The target is a KilA-N domain-containing protein from Aeromonas, possibly just one domain of it.

Target sequence: MKIKFNNKNYTIRQNEDGLYSLTDIERAWLAEGGTGGQLRHWKDTPEVHDMLLSSEIRMISSRGRNGETWGCADAVIEYASYCSKEFRRAVRKAFIELTKGNTYNAAAIAESVAVSPAPGVRIVVA

Starting binder, a nanobody, numbered sequentially along its chain: QVQLQESGGGLVQAGGSLTLSCAVSGLTSSVDGMGWFRQAPGKEREFVAAIGVVNDYTYYTDSVKGRFTISRDNAKNTVFLQMNSLKPEDTAVYYCAARVAGRKYSVSSGKGYAYWGQGTQVTVSS

A model of the two together, with the target as the first chain:
Amino acid sequence: MKIKFNNKNYTIRQNEDGLYSLTDIERAWLAEGGTGGQLRHWKDTPEVHDMLLSSEIRMISSRGRNGETWGCADAVIEYASYCSKEFRRAVRKAFIELTKGNTYNAAAIAESVAVSPAPGVRIVVA
Amino acid sequence: QVQLQESGGGLVQAGGSLTLSCAVSGLTSSVDGMGWFRQAPGKEREFVAAIGVVNDYTYYTDSVKGRFTISRDNAKNTVFLQMNSLKPEDTAVYYCAARVAGRKYSVSSGKGYAYWGQGTQVTVSS
Repeated sequence: MKIKFNNKNYTIRQNEDGLYSLTDIERAWLAEGGTGGQLRHWKDTPEVHDMLLSSEIRMISSRGRNGETWGCADAVIEYASYCSKEFRRAVRKAFIELTKGNTYNAAAIAESVAVSPAPGVRIVVA
Repeated sequence: QVQLQESGGGLVQAGGSLTLSCAVSGLTSSVDGMGWFRQAPGKEREFVAAIGVVNDYTYYTDSVKGRFTISRDNAKNTVFLQMNSLKPEDTAVYYCAARVAGRKYSVSSGKGYAYWGQGTQVTVSS
């Protein structure tokens, strides 16, 4: 998936399970000079814990200094909303464009399958 | 009808461990989580920990993180609270509670929990 923000395009990876990289979303936010909206802080908010417990969103993280967080489309929208209204709008527009282009989505899936499998990561919740 | 029965409370020395159990019967699809709350004498009831019924996602109040572990046994319809490194401040009546989907309260709010056990006393001596 590609998001357009401030006339720049940012590629957001999708893993084998169809989850999107929240780590890439944070990277795009920071590259545009975004303040606040740290992914680790958002993950610790009561709203995220409530949504995870109720299965309203699905999210997985790998451990370590190079750990990544992957989430469903709803998790991506919630995190982008935490960052800013403008960033949420840009991310939501990217999802709308993706659903309009069924051939685009099919081509992206076929290309990712041919290149590499998604990382095998799991949520480890303490 | 959902019924909850706590057990495993008692007197323990500071630094000790105790396991609470909550037997659950009549669980319905409207229940999306299970929680432990506690009430010390003269204090308001406070949230301790919660676990998702569908996904086993866990959430803890800050004062018990790293010391307490909530879990459940699907085969026995039982929810557990393993309490380690107990402190006198942990002295309270502990309540098991069942969270109902669609109430739109935080996981830590008692208002989202429709069913409550009778409570079990935990006393931690110094």

Every structure and every change in binding described here is a computer's prediction, and none has been measured.

In the first trial, arginine in place of Lys104, within the binder's CDR3 loop, has a neutral influence on predicted binding. The mutation keeps a long, positively charged side chain and changes mainly the shape of its tip. The nanobody has no reliable placement on the target with either residue, so we have no contacts to compare. The starting design remains the running best.

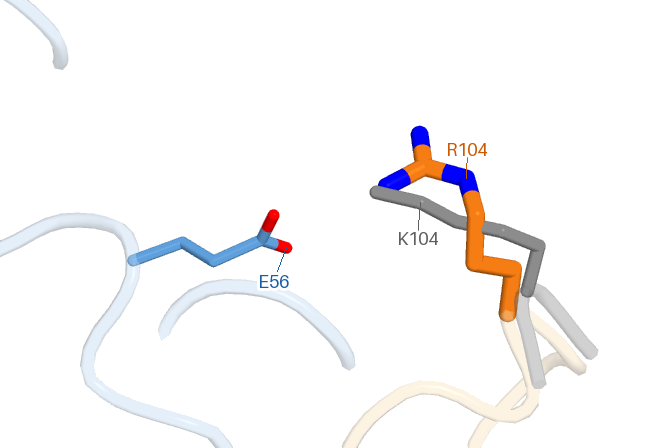
Arginine in place of binder Lys104, shown with target Glu56; in the close-ups the old side chain is gray, the new one orange and the target's residues blue. Here and below, any dashes link polar atoms that lie close in one sampled model; a bond that most other predictions lack is treated as absent in the text.

The second trial moves to CDR2, where asparagine in place of Tyr57 in the binder weakens predicted binding. A large aromatic ring gives way to a small polar amide. Losing nonpolar surface may matter here, but that is a guess from chemistry, because neither version docks convincingly. We keep the tyrosine.

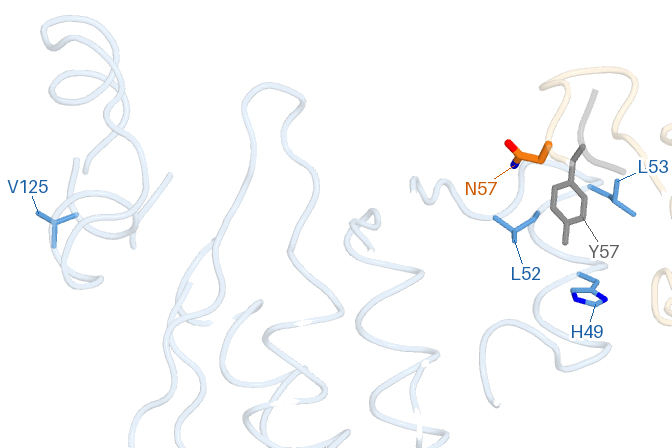
Asparagine in place of binder Tyr57, with target His49, Leu52, Leu53 and Val125.

For the third trial, introduce proline in place of the binder's Gly52, also in CDR2, and what you get is a decline in computed binding. Glycine allows the backbone the most freedom and proline the least, so the loop may be strained. With the binding arrangement still uncertain, we cannot check that against contacts. The mutation is dropped.

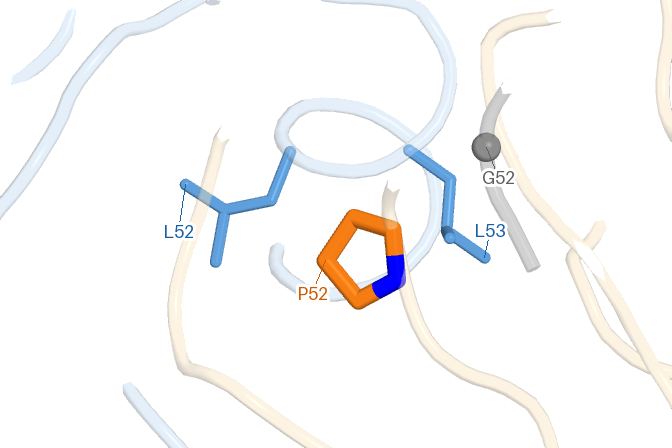
Proline in place of binder Gly52, with target Leu52 and Leu53.

In the fourth trial, the binder with glycine in place of Tyr57 is predicted to bind worse than the running best. This time the side chain is removed altogether, and again no dependable complex emerges. Taken with the asparagine result, it suggests that position 57 benefits from some nonpolar bulk. The tyrosine stays.

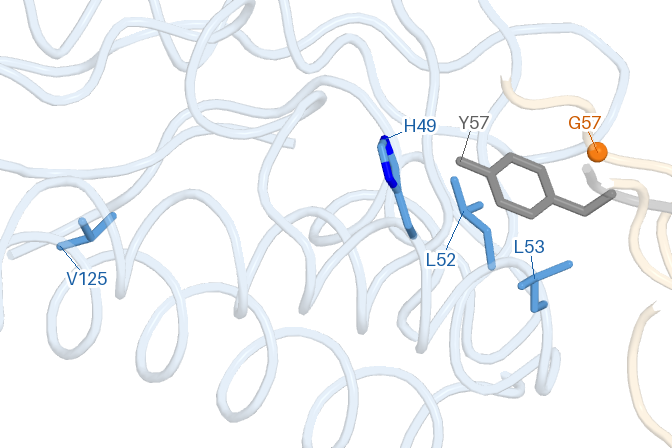
Glycine in place of binder Tyr57, with target His49, Leu52, Leu53 and Val125.

The fifth trial changes CDR2 more broadly. Leucine in place of Ile51, leucine in place of Val54, asparagine in place of Tyr57 and methionine in place of Tyr59 together render the binder less potent at binding the target, as modelled. The loop loses aromatic rings, and the nanobody's position stays unresolved. Asparagine at 57 was already unfavorable alone, but we cannot tell what the other mutations add. None is kept.

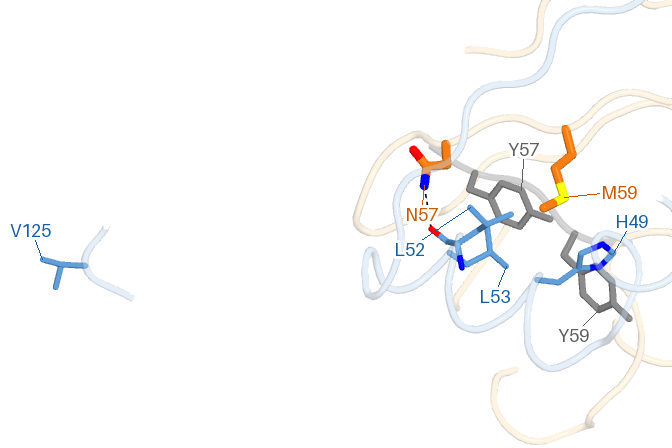
Asparagine in place of binder Tyr57 and methionine in place of Tyr59, with target His49, Leu52, Leu53 and Val125.

The sixth trial puts glutamate in place of Gly33 in the binder's CDR1, and the prediction is a binder on par with the running best. Adding a charged side chain where there was none is a big chemical step, yet neither form settles onto the target, and there are no trustworthy contacts to explain the tie. We continue with the starting sequence.

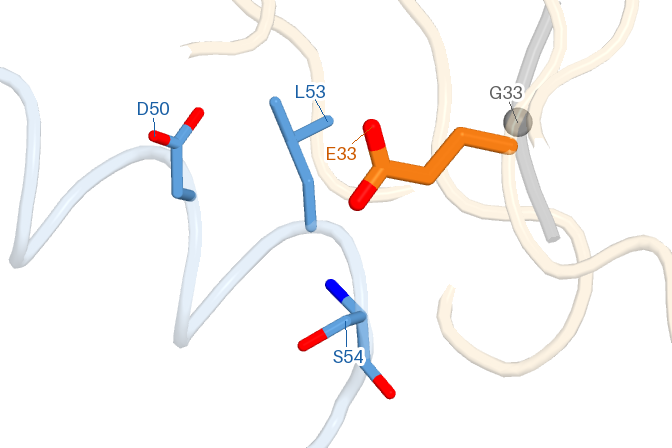
Glutamate in place of binder Gly33, with target Asp50, Leu53 and Ser54.

The seventh trial combines leucine in place of Val54 and methionine in place of Asn55, in CDR2, with glutamine in place of Arg99 and leucine in place of Val107, in CDR3. This set of binder mutations disfavors predicted binding. It removes a positive charge and a polar amide and enlarges the nonpolar side chains. Any of these could be responsible, and the docking is too uncertain to say which. The set is discarded.

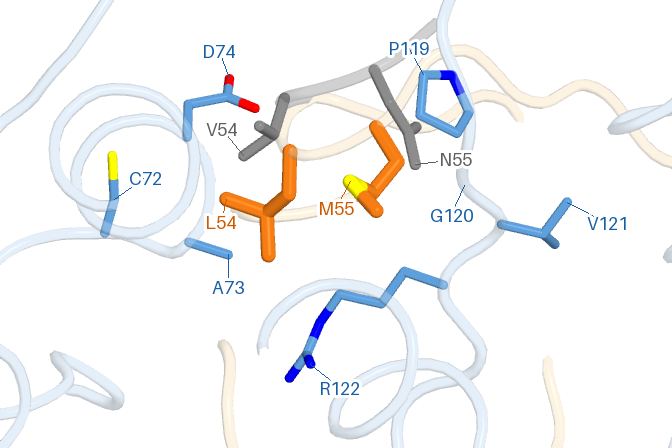
Methionine in place of binder Asn55 and leucine in place of Val54, with the old binder laid onto the new pose and target Cys72, Ala73, Asp74, Pro119, Gly120, Val121 and Arg122 drawn.

In the eighth trial, back in CDR1, leucine in place of Asp32 in the binder weakens computed binding. Leucine is of broadly similar shape, but has neither a charge nor a side chain that can hydrogen bond. There is still no credible complex to inspect, so we learn only that making this position greasy does not help. The starting design is still the running best.

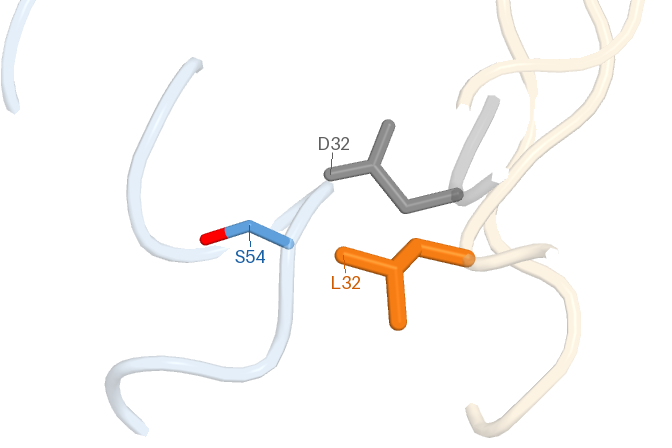
Leucine in place of binder Asp32, with target Ser54.

For the ninth trial, introduce asparagine in place of Asp32, isoleucine in place of Tyr57, leucine in place of Tyr105 and tyrosine in place of Ser106, and what you get is an improvement in predicted binding. Where there was no settled arrangement, the nanobody now sits against a largely helical stretch of the target. In CDR1, binder Asn32 hydrogen bonds to target Asp50 and Ser54 and rests against Leu53. That makes chemical sense: an amide can donate a hydrogen bond to Asp50, whereas the original aspartate would be expected to repel it.

In CDR2, binder Ile57 lies against target Leu52, supplying nonpolar bulk that asparagine and glycine lack. In CDR3, the ring of Tyr106 covers target Thr45, Pro46 and His49, while Leu105 only grazes Pro46 and His49. These mutations arrive together, so none can claim the gain alone. All are carried forward in the new running best.

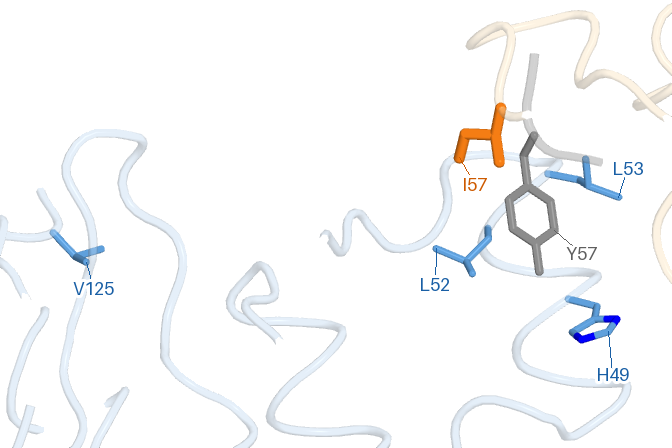
Isoleucine in place of binder Tyr57, with target His49, Leu52, Leu53 and Val125.

In the tenth trial, relative to that running best, asparagine in place of the binder's Gly102 is predicted to bind far better. The residue's own contact does not explain this, since glycine and asparagine make the same backbone hydrogen bond to target Asp50. The gains lie elsewhere. The next residue in CDR3, Arg103, now leans on target Glu47 and forms a backbone-to-backbone hydrogen bond with it, and binder Asn55 gains a hydrogen bond to the backbone of target Leu53. One plausible reading is that replacing a flexible glycine steadies CDR3 in a shape that fits the helix. Asn102 joins the running best.

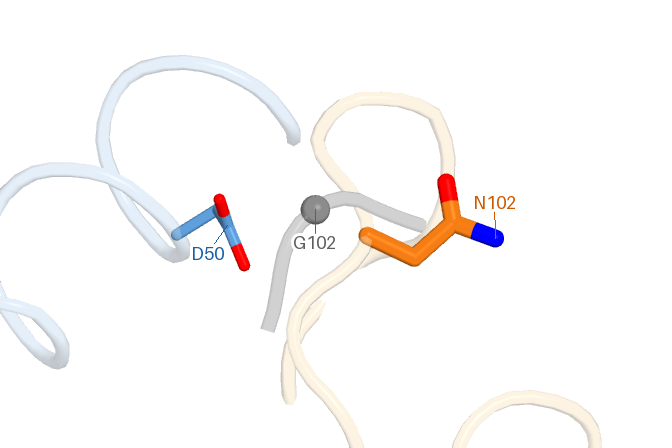
Asparagine in place of binder Gly102, with target Asp50.

In the eleventh trial, arginine in place of Asn32 renders the binder far less potent in the prediction. You might expect a positive charge to suit target Asp50. But the asparagine was hydrogen bonding to Asp50 and Ser54 while nestling against Leu53, and with arginine the whole complex becomes uncertain. The likely lesson is that this spot needs a short polar side chain, and a complementary charge cannot make up for too much length. We keep Asn32.

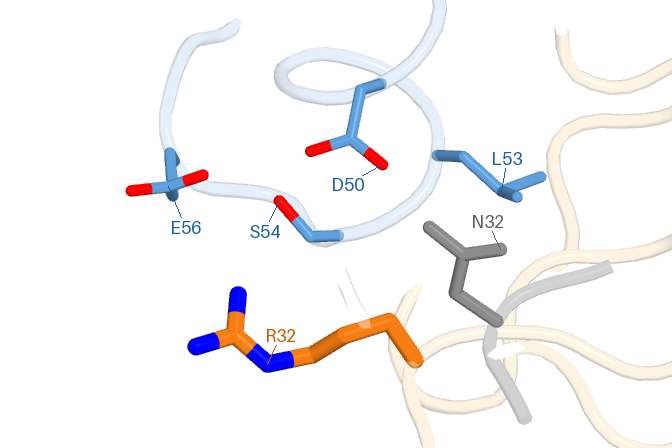
Arginine in place of binder Asn32, with target Asp50, Leu53, Ser54 and Glu56.

The twelfth trial gives the binder glycine in place of Asn55, threonine in place of Asn102, glycine in place of Leu105 and glutamine in place of Tyr106, and it is predicted to be a far poorer binder than the running best. Consider what those residues were doing. Asn55 hydrogen bonded to target Ser55 and to the backbone of Leu52 and Leu53. Asn102 held target Asp50 through a backbone hydrogen bond. Tyr106 bonded to the backbone of target Asp44 and lay across Thr45, Pro46 and His49, while Leu105 just brushed Pro46.

After the mutations, no reliable placement remains. Losing the amide at 55 and the ring at 106 are reasonable suspects, but this trial cannot separate them from the other changes. The running best is unchanged.

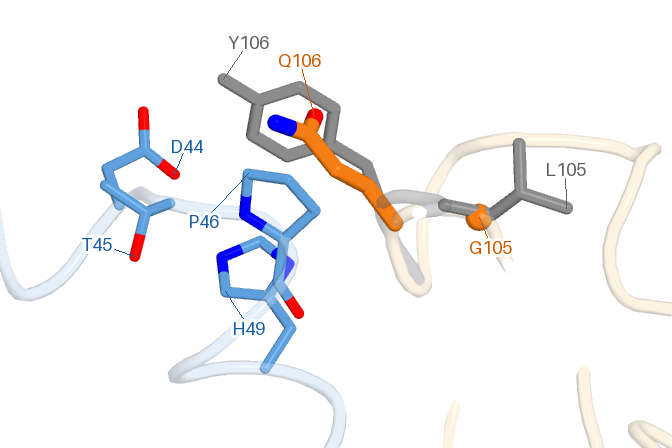
Glutamine in place of binder Tyr106 and glycine in place of Leu105, with the variant laid onto the earlier design's pose and target Asp44, Thr45, Pro46 and His49 drawn.

In the thirteenth trial, proline in place of Val107, within the binder's CDR3, favors predicted binding. The valine pressed against target His49 and Leu53 and made a backbone hydrogen bond to His49. Proline keeps the packing but loses that bond, as you might expect of a residue with no backbone hydrogen to donate. Meanwhile, binder Tyr59 picks up a hydrogen bond to His49. The histidine thus has a new partner, and proline's ring may also stiffen the loop, which together could account for the gain. Pro107 is carried into the running best.

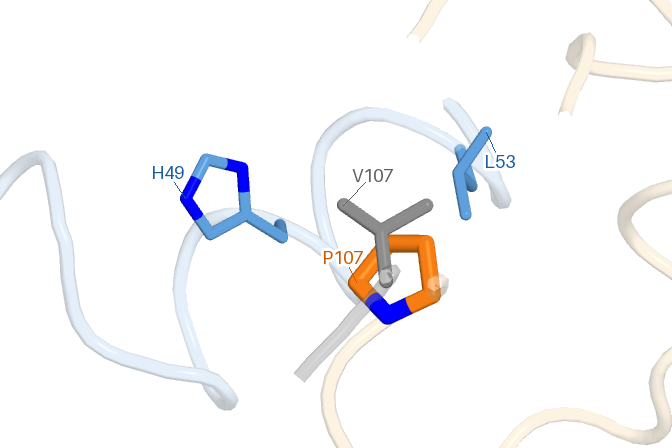
Proline in place of binder Val107, with target His49 and Leu53.

In the fourteenth trial, in CDR2, methionine in place of Asn55 in the binder greatly weakens predicted binding. The asparagine was hydrogen bonding to the backbone of target Leu52 and to target Ser55, where the helix gives way to a loop. Methionine makes only glancing contact with them. CDR3 is affected too: binder Arg103 loses its backbone bond to target Glu47 and its packing against Glu47 and Asp50, and although binder Lys104 moves against Glu47, that does not compensate. This suggests that the amide at 55 helps position the whole nanobody. It stays.

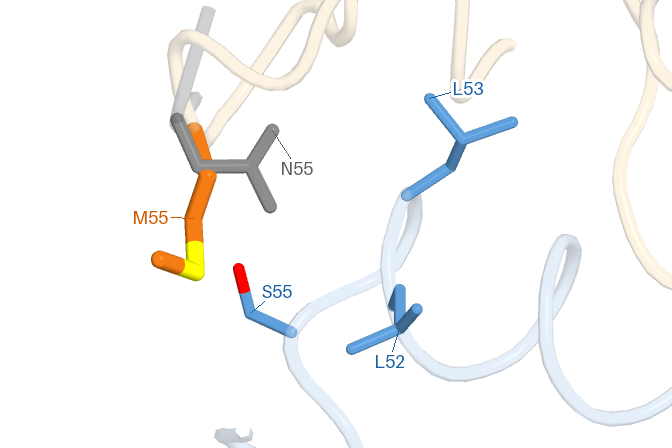
Methionine in place of binder Asn55, with target Leu52, Leu53 and Ser55.

For the fifteenth trial, introduce aspartate in place of the binder's Tyr59, and what you get is a decline in modelled binding. The tyrosine hydrogen bonded to target His49 and laid its ring against His49 and Leu53. Aspartate hardly reaches the histidine and leaves the leucine altogether. It is probably too short and too polar for a job that takes both reach and a nonpolar face. Tyr59 is retained.

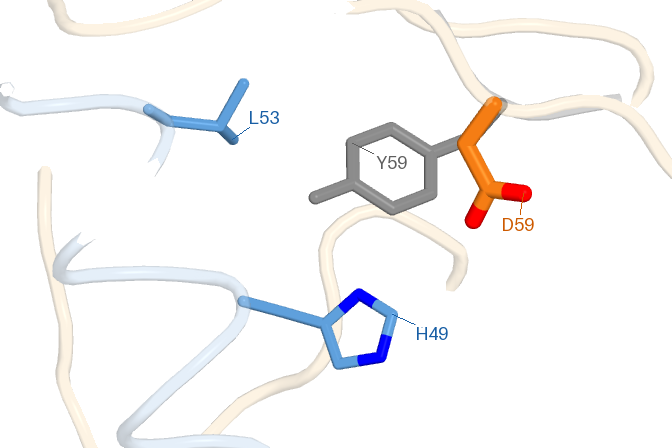
Aspartate in place of binder Tyr59, with target His49 and Leu53.

In the sixteenth trial, the binder with histidine in place of Asn32 is predicted to bind far worse than the running best. Histidine still touches target Ser54, but the hydrogen bonds to Asp50 and Ser54 are gone, along with the contact to Leu53. Its ring can hydrogen bond in principle, so the problem is presumably size and geometry. Asparagine stays.

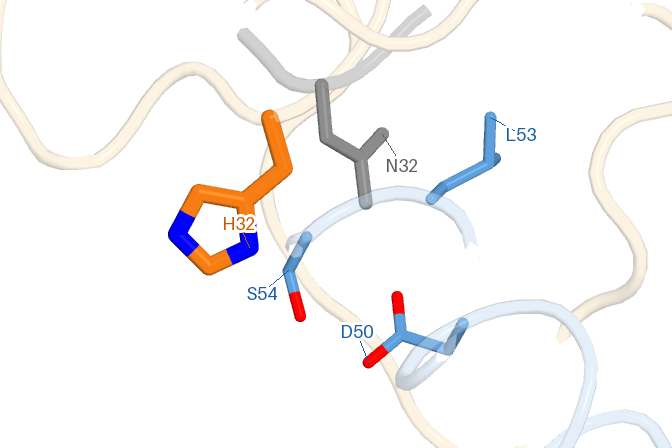
Histidine in place of binder Asn32, with target Asp50, Leu53 and Ser54.

The overall best is therefore the design from the thirteenth trial, which carries Asn32, Ile57, Asn102, Leu105, Tyr106 and Pro107 as its mutations. It is predicted to bind far better than the starting nanobody, although confidence in its interface is only moderate.

Final sequence: QVQLQESGGGLVQAGGSLTLSCAVSGLTSSVNGMGWFRQAPGKEREFVAAIGVVNDITYYTDSVKGRFTISRDNAKNTVFLQMNSLKPEDTAVYYCAARVANRKLYPSSGKGYAYWGQGTQVTVSS

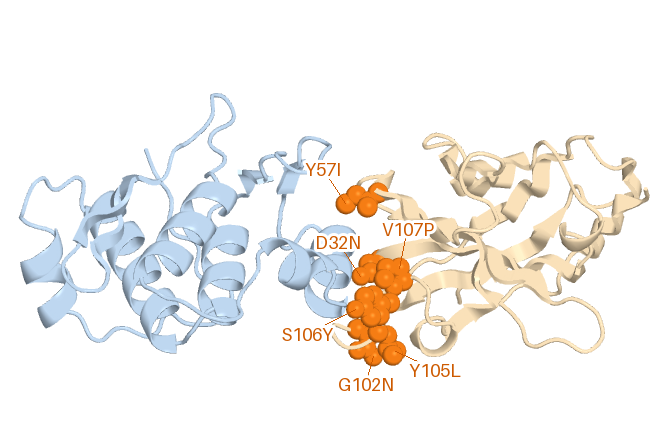
The whole final complex, with the target pale blue, the binder pale orange and the side chains that differ from the start as orange spheres.

So what does this target want? The predictions favor a binder that grips the mostly helical stretch from Asp44 to Glu56, pairing polar groups with its acids and backbone while covering its nonpolar side chains. Target Asp50 is central. It takes a hydrogen bond from binder Asn32, a backbone hydrogen bond from Asn102 and a salt bridge from Arg99. Binder Arg103 adds a salt bridge to target Glu56, bonds to the backbone of Glu47 and lies along Glu47, Asp50 and Met51. Both arginines suit this acidic surface, though neither was tested alone. Small neutral amides are favored at binder positions 32 and 55, the latter reaching target Ser55 and the backbone of Leu52.

For packing, the predictions favor tyrosine at binder position 59 and proline at 107, both against target His49 and Leu53. The best design also has a nonpolar side chain at 57 against target Leu52, and an aromatic ring at 106 over Asp44, Thr45, Pro46 and His49, though these were introduced as part of a group. In CDR3, asparagine at 102 and proline at 107 may help by holding the loop in shape.

What the predictions advise against is a greasy or bulky residue at binder position 32, methionine at 55, a small polar residue or glycine at 57, a short acid at 59, and proline at 52.